The target is a DUF433 domain-containing protein from Halobacteria.

Target sequence: MAEIVKTEGVLGGKARLDGRRIAVLDIAERVLDHGRTPEHVVDQLDITLAEVYAALAYYYEHIDEMNAARERRRERDEQLRRESKAPETIEQ

Starting binder sequence: NKKFSKDFEPFINPLANSLASAGGFDEKEVKSKLSSQFNKKESKDSDKKELRKILSESIKNNPEKFDEGIKEAKKKSPPEIIAKAYKLMAEIL

Here is the predicted structure of the unmutated complex.
Amino acid sequence: MAEIVKTEGVLGGKARLDGRRIAVLDIAERVLDHGRTPEHVVDQLDITLAEVYAALAYYYEHIDEMNAARERRRERDEQLRRESKAPETIEQ
Amino acid sequence: NKKFSKDFEPFINPLANSLASAGGFDEKEVKSKLSSQFNKKESKDSDKKELRKILSESIKNNPEKFDEGIKEAKKKSPPEIIAKAYKLMAEIL
């Protein structure tokens, strides 16, 4: 049975597939943001279709948590972009 | 039990259309089986096994058409209905 768990020390405690190091948001972004089919995600991540749907179920049950996770990922990406470039002209 | 069995119709209708279209199944029959599964007290193991075959065949044959139907169903449904729909599909598969 596909389950979602949070474990201290695994992926920073993020919601993930039980038995794997794959976060719910990793699956949800592929399907919802990038338009990947669940079947593509199955092949891409070597997981089961039931696991993809369980992650998507969790996503819609925990929208606020997932929105916060998206925002943290966005902020992290922006930070990394700033650190790899000279960002003085892109503020504001 | 659920007040959600009728609340699932906006999700069920596009999903049944998509599954029938993608897999060559009868839409009314698919809709009937889906409706019974979303109502836990009416669910049967034989219907679950049949839906597993329908889902698997439809997804295998035309995953893009199936996913398009899911997108349409989601537009008409609040998050809690979408979550329960995904949870049911995870249980069936």

Every structure and binding outcome described here is computed rather than measured.

The first variant mutates the starting binder at I59, which rests against target E39 and L49, and at M89, which meets target Y53. In the predictions, I59E with M89Y appears to compromise binding severely. No reliable complex emerges, possibly because the new glutamate brings negative charge beside target E39, though the bulkier tyrosine may also contribute. The starting design remains the incumbent, the best so far and the basis for the next variant.

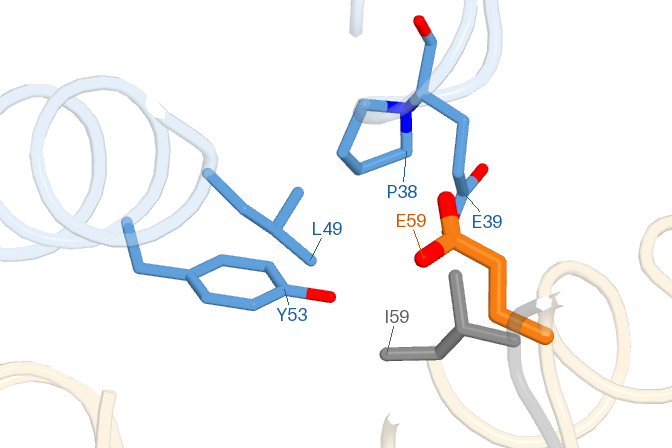
I59E is overlaid on the earlier design's pose, with the old side chain gray, the new one orange, and target P38, E39, L49 and Y53 blue. The close-ups each come from a single predicted structure, whose polar contacts are dashed; the description keeps to bonds found in a majority of the models.

P63L and D67N alter binder helix 4, where P63 touches target E39 and D67 holds a like charge near it. After these mutations, the binder is predicted to bind far more loosely. L63 reaches target E39 and L49, while N67 meets target P38 and hydrogen bonds to Y53. Binder F66 and L93 also gain contacts with target Y53 and A50, respectively. These gains do not explain the loss, which might reflect a structural role for the proline.

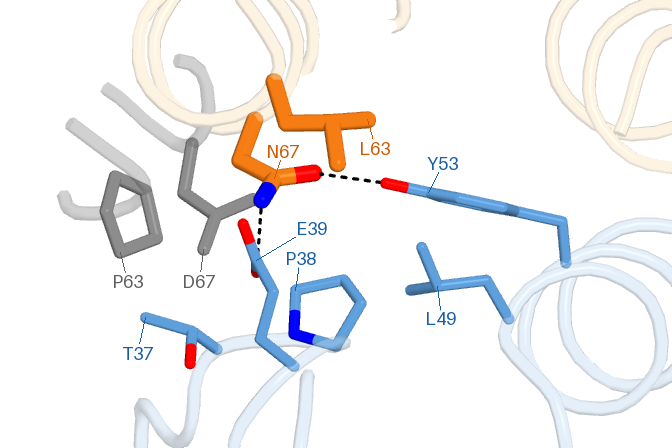
D67N and P63L are shown with target T37, P38, E39, L49 and Y53.

Y86F and A90I fall in binder helix 5. Y86 lies across target Y53, L56, A57 and Y60, and A90 sits against target A50, Y53 and A54. With both mutations, the complex is expected to be much less stable. The binder cannot be placed with confidence; isoleucine may crowd a space suited to alanine, or the lost hydroxyl may matter.

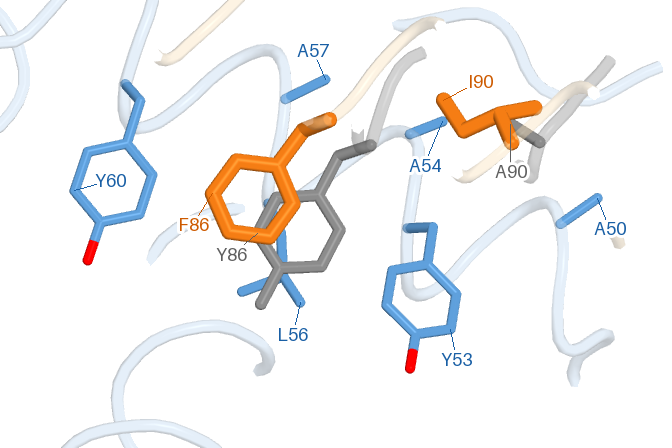
Y86F and A90I are shown with target A50, Y53, A54, L56, A57 and Y60.

F66A shortens a binder residue that only grazes target E39 and Y53, while A90E replaces the alanine facing target A50, Y53 and A54. This variant's predicted grip is far looser than the incumbent's. It has no dependable pose, plausibly because glutamate puts both bulk and charge against a largely nonpolar patch.

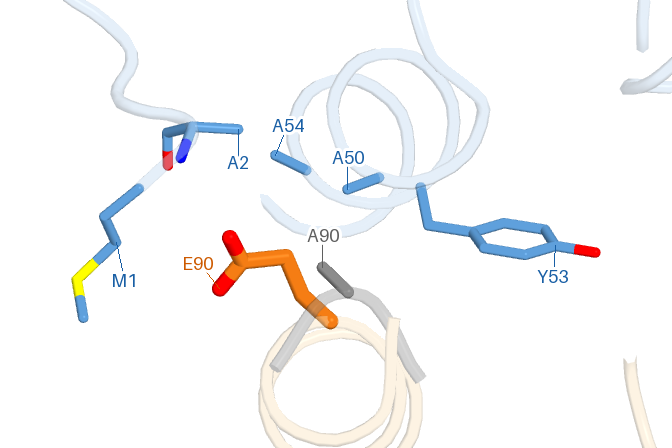
A90E is overlaid on the earlier design's pose, with target M1, A2, A50, Y53 and A54.

P79A removes a binder proline at the fringe of target Y60 and I63, and Y86L removes the ring spanning target Y53, L56, A57 and Y60. As modelled, the pair appears to weaken binding sharply. No convincing complex forms, and one possible reason is that leucine cannot cover the surface that tyrosine does.

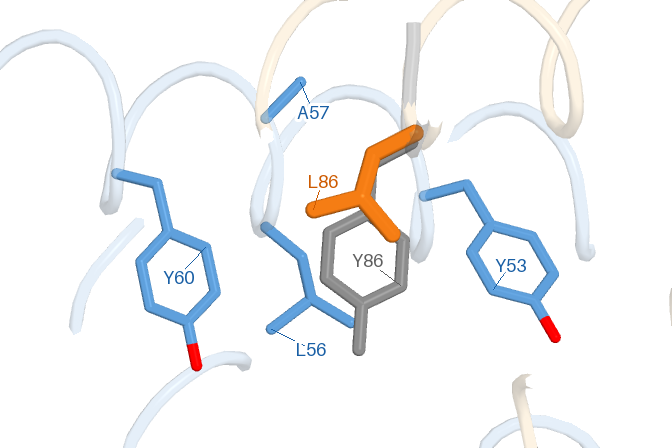
Y86L is shown with target Y53, L56, A57 and Y60.

I59M changes the binder's helix 3 contact with target E39 and L49, and K87N replaces its salt bridge to target E61. After these mutations, the modelled binder likely binds more loosely. M59 keeps only target L49, while N87 touches target A57 and hydrogen bonds to E61. Either the reduced packing or the lost charge pair could be responsible.

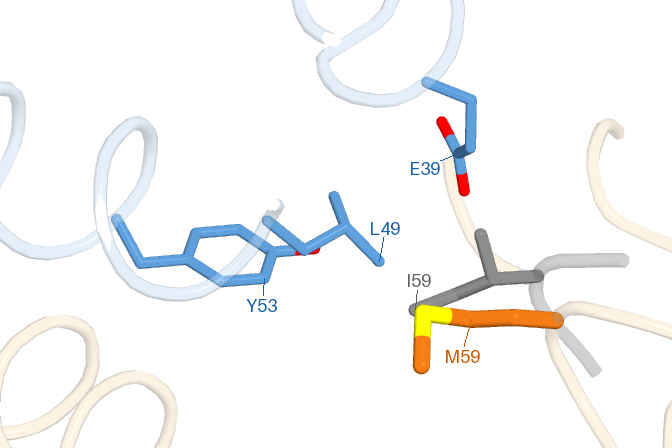
I59M is shown with target E39, L49 and Y53.

A83R, Y86F and A90Y run along one face of binder helix 5. A83 contacts target Y60 and E61, and Y86 and A90 cover the target helix from A50 to Y60. If the binder acquires all three, the predicted complex is far less stable. Its arrangement is uncertain, perhaps because large side chains in place of the alanines hold the helices apart.

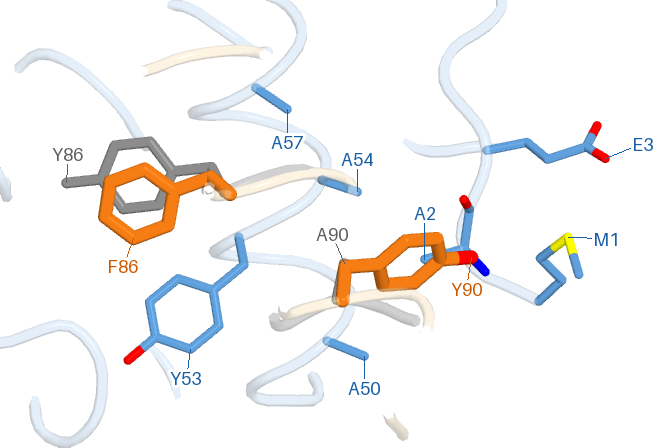
Y86F and A90Y are overlaid on the earlier design's pose, with target M1, A2, E3, A50, Y53, A54 and A57.

Y86F is next paired with L93K. Binder Y86 and the terminal L93 both touch target Y53, and L93 also meets target L49. The variant's computed grip is much looser than the incumbent's. No trustworthy pose is found, so the cost of a charge at a hydrophobic contact cannot be separated from that of the missing hydroxyl.

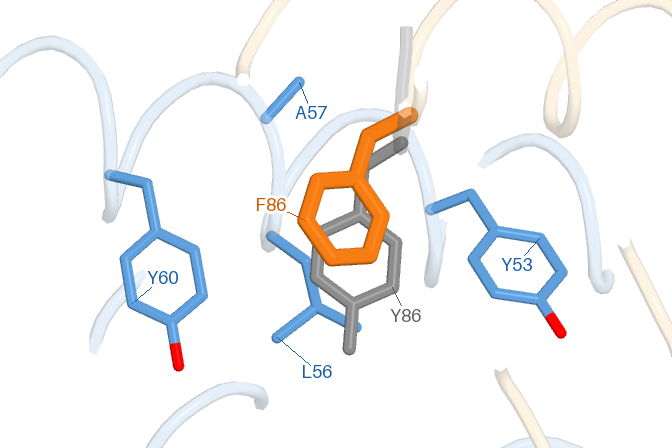
Y86F is shown with target Y53, L56, A57 and Y60.

K74E reverses the charge of a binder helix 4 residue that leans on and hydrogen bonds to target Y60, and M89L changes a contact with target Y53. In the predictions, the pair appears to boost binding, and this variant becomes the incumbent. E74 hydrogen bonds to target Y60, L89 stays against target Y53, and binder L93 gains target A50. A carboxylate is a good acceptor for a tyrosine hydroxyl, and leucine is less flexible than methionine, so either mutation could help.

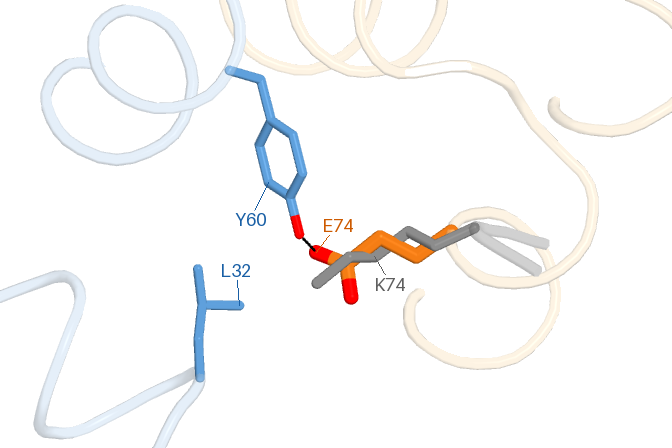
K74E is shown with target L32 and Y60.

On this new background come F38G, D67E and Y86Q. Binder F38 has no lasting target contact, D67 now touches target T37 near E39, and Y86 still spans target Y53, L56, A57 and Y60. After these mutations, the binder is expected to bind far more loosely. Its placement is unresolved. Glutamine may be a poor substitute for the aromatic ring, and glycine may destabilize binder helix 2.

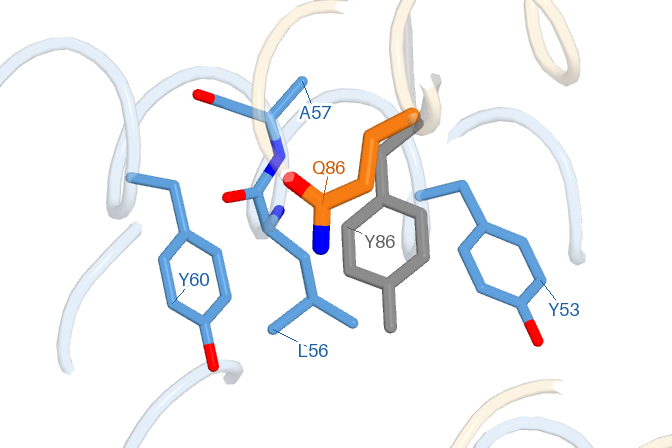
Y86Q is overlaid on the earlier design's pose, with target Y53, L56, A57 and Y60.

F66L, K71Y and K87M replace binder residues that respectively contact target Y53, skim V31 and form the salt bridge with E61. With all three, the complex is predicted to be about as stable as before, and the incumbent stays. M87 rests on target A57, L66 only brushes target Y53, Y71 finds no steady partner, and binder D67 loses target T37. The salt bridge therefore seems dispensable here, although the new packing or the other mutations may offset its loss.

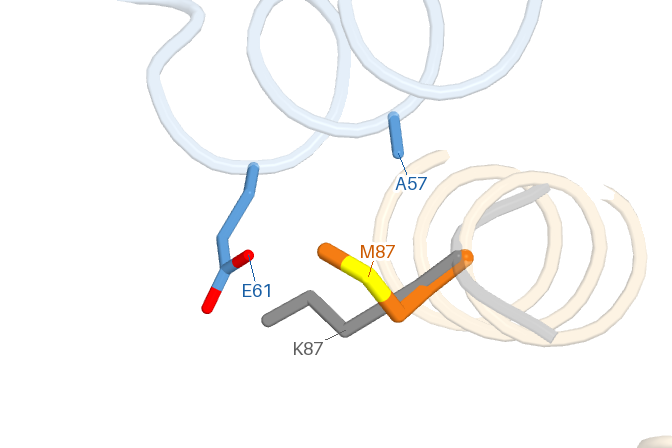
K87M is shown with target A57 and E61.

E74I replaces the binder glutamate that hydrogen bonds to target Y60, and I81V trims a residue with no regular target contact. This variant's predicted grip is looser than the incumbent's. I74 scarcely reaches target Y60, V81 remains out of steady contact, and binder L93 loses target A50. The result suggests that a polar partner for target Y60 is useful, though an effect of I81V is not excluded.

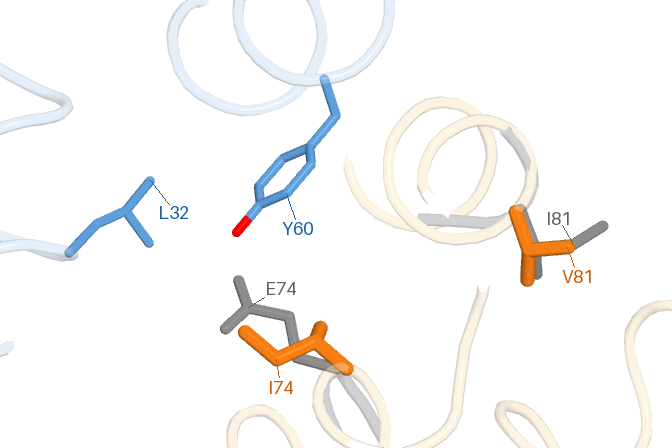
E74I and I81V are shown with target L32 and Y60.

D67S, P79I and Y86K change the binder's aspartate near target T37 and E39, its proline bordering target Y60 and I63, and its tyrosine across the target helix. As computed, the set appears to compromise binding heavily. No credible pose results, conceivably because lysine brings a charge to the hydrophobic surface that the ring covers.

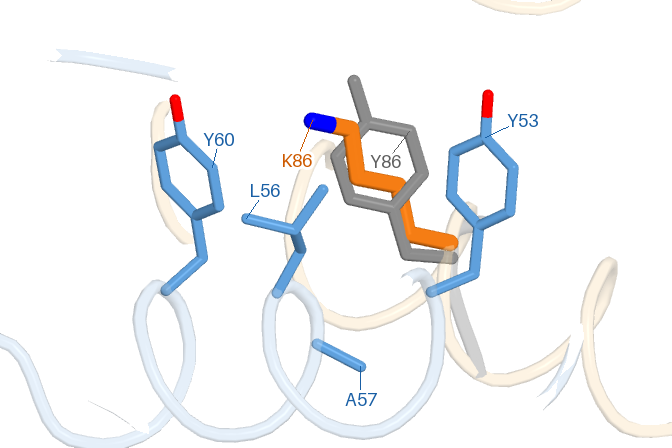
Y86K is overlaid on the earlier design's pose, with target Y53, L56, A57 and Y60.

D67E, K87S and L93F alter the binder's contact with target T37, its salt bridge to E61, and its packing against L49, A50 and Y53, respectively. After these mutations, predicted binding is much looser. E67 keeps target T37, F93 keeps the leucine's partners, and S87 hardly reaches target A57. Since K87M gives up the same salt bridge in a neutral variant, these contacts do not readily explain so large a drop.

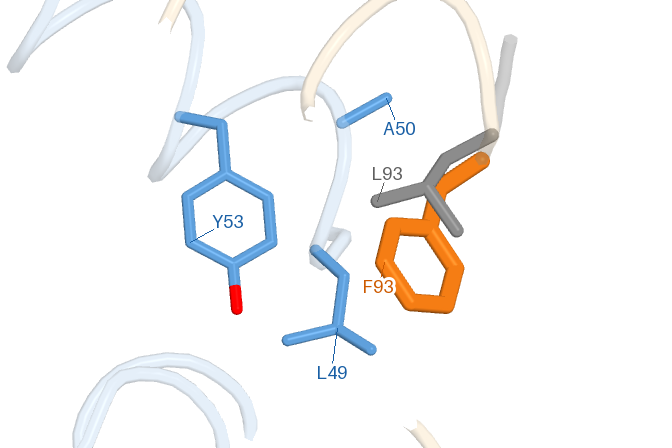
L93F is shown with target L49, A50 and Y53.

D7A and L19A in binder helix 1, with S43I in a loop, change residues that make no sustained contact with the target. Assuming the binder acquires them, the complex is expected to be more stable, and all three are carried forward in a new incumbent. The new residues also lack steady target contacts, while binder D67 and L93 lose target T37 and A50, respectively. The contacts do not account for the gain, which may arise within the binder's own fold.

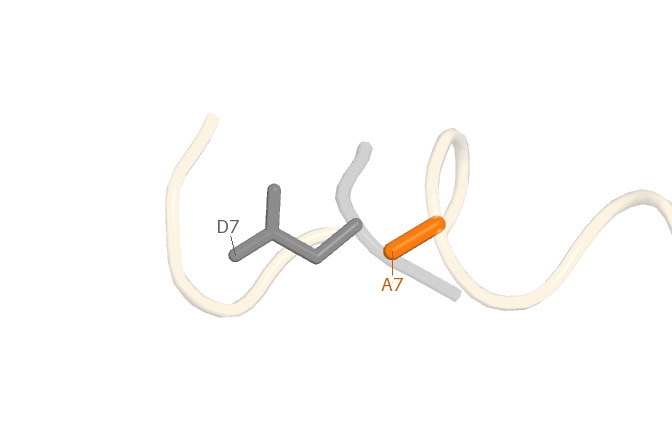
D7A is shown, with no target residue close enough to be drawn.

E74D shortens the binder side chain that touches and hydrogen bonds to target Y60, and Y86F takes the hydroxyl off the ring facing target Y53, L56, A57 and Y60. The variant's modelled grip is far looser than the new incumbent's. Both residues keep their contacts, including the hydrogen bond, which leaves the loss unexplained. The recurrence of Y86F in much weaker variants hints that the hydroxyl matters.

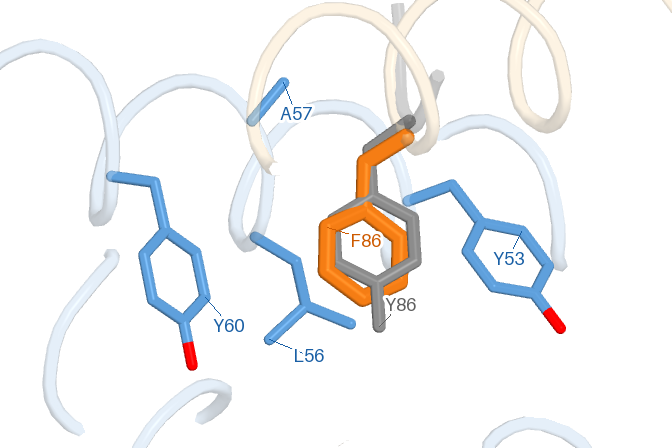
Y86F is shown with target Y53, L56, A57 and Y60.

I59V, D67E and Y86L affect the binder's contact with target E39 and L49, its like charge near E39, and its ring over the target helix. In the predictions, the combination appears to impair binding greatly. V59 loses target L49, L86 loses target Y53, and E67 meets target G35. Binder P63 moves from target E39 to T37, and binder F66 gains target P38 and Y53. The smaller side chains at 59 and 86 may let the interface slip into a poorer fit.

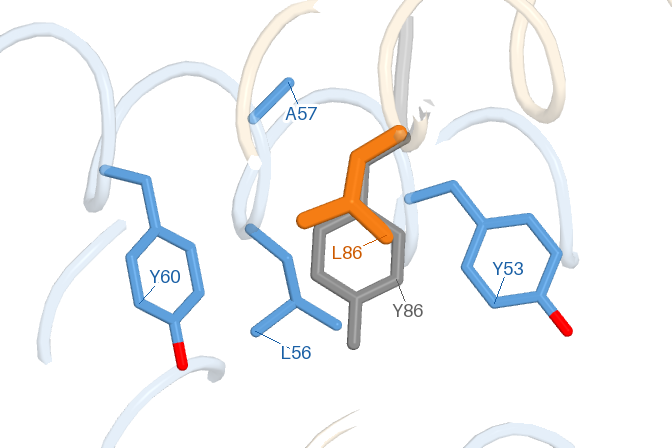
Y86L is shown with target Y53, L56, A57 and Y60.

P79A, I82V and Y86L shrink side chains in binder helix 5, where P79 now contacts target I63 and both I82 and Y86 lie against target Y60. After these mutations, the binder is predicted to bind far more loosely. No well-defined complex remains, which is consistent with too little packing around target Y60.

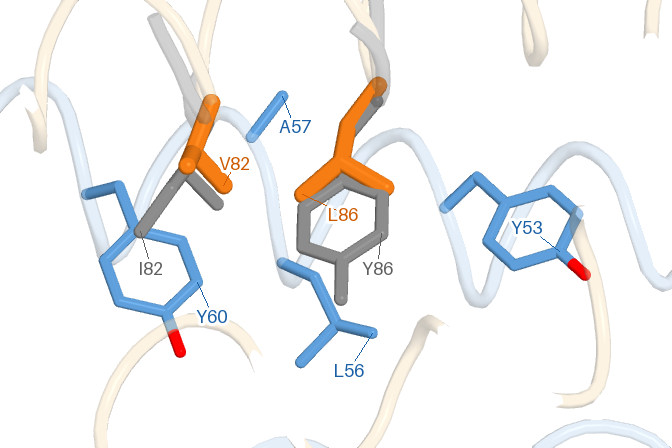
Y86L and I82V are shown with target Y53, L56, A57 and Y60.

The best design overall carries D7A, L19A, S43I, K74E and M89L. It is predicted to bind far better than the starting binder, and its interface is modelled with confidence.

Final binder sequence: NKKFSKAFEPFINPLANSAASAGGFDEKEVKSKLSSQFNKKEIKDSDKKELRKILSESIKNNPEKFDEGIKEAEKKSPPEIIAKAYKLLAEIL

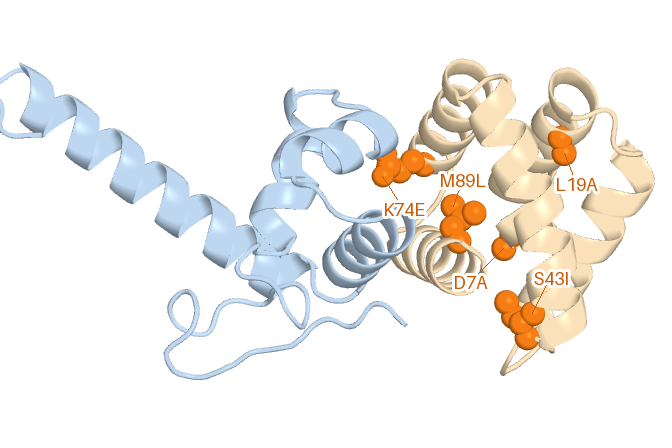
The whole final complex is shown with the target pale blue, the binder pale orange, and side chains that differ from the start as orange spheres.

The predictions favor a binder that lays a closely fitting, mostly hydrophobic helix along target Y53, A54, L56, A57 and Y60. Because every variant combines mutations, the preferences at individual positions are inferences. The most consistent is for tyrosine at binder position 86, since every variant with phenylalanine, leucine, glutamine or lysine there fares far worse. On either side, binder positions 83 and 90 appear to need a small residue such as alanine. In the best design, binder I70, L89 and L93 gather around target Y53, binder I59 covers target L49, and binder I82 and P79 meet target Y60 and I63, respectively.

At the edge of this patch, the predictions favor a hydrogen bond partner for target Y60 at binder position 74, with glutamate in the best design. Binder K87 pairs with target E61, although methionine is tolerated in one combination. Binder P63 and D67 are best retained on this evidence, despite the like charge between D67 and target E39. The changes to avoid are replacing binder Y86, adding bulk or charge at 83 and 90, placing charge at 59 or 93, and shrinking the hydrophobic side chains at 59 and 82.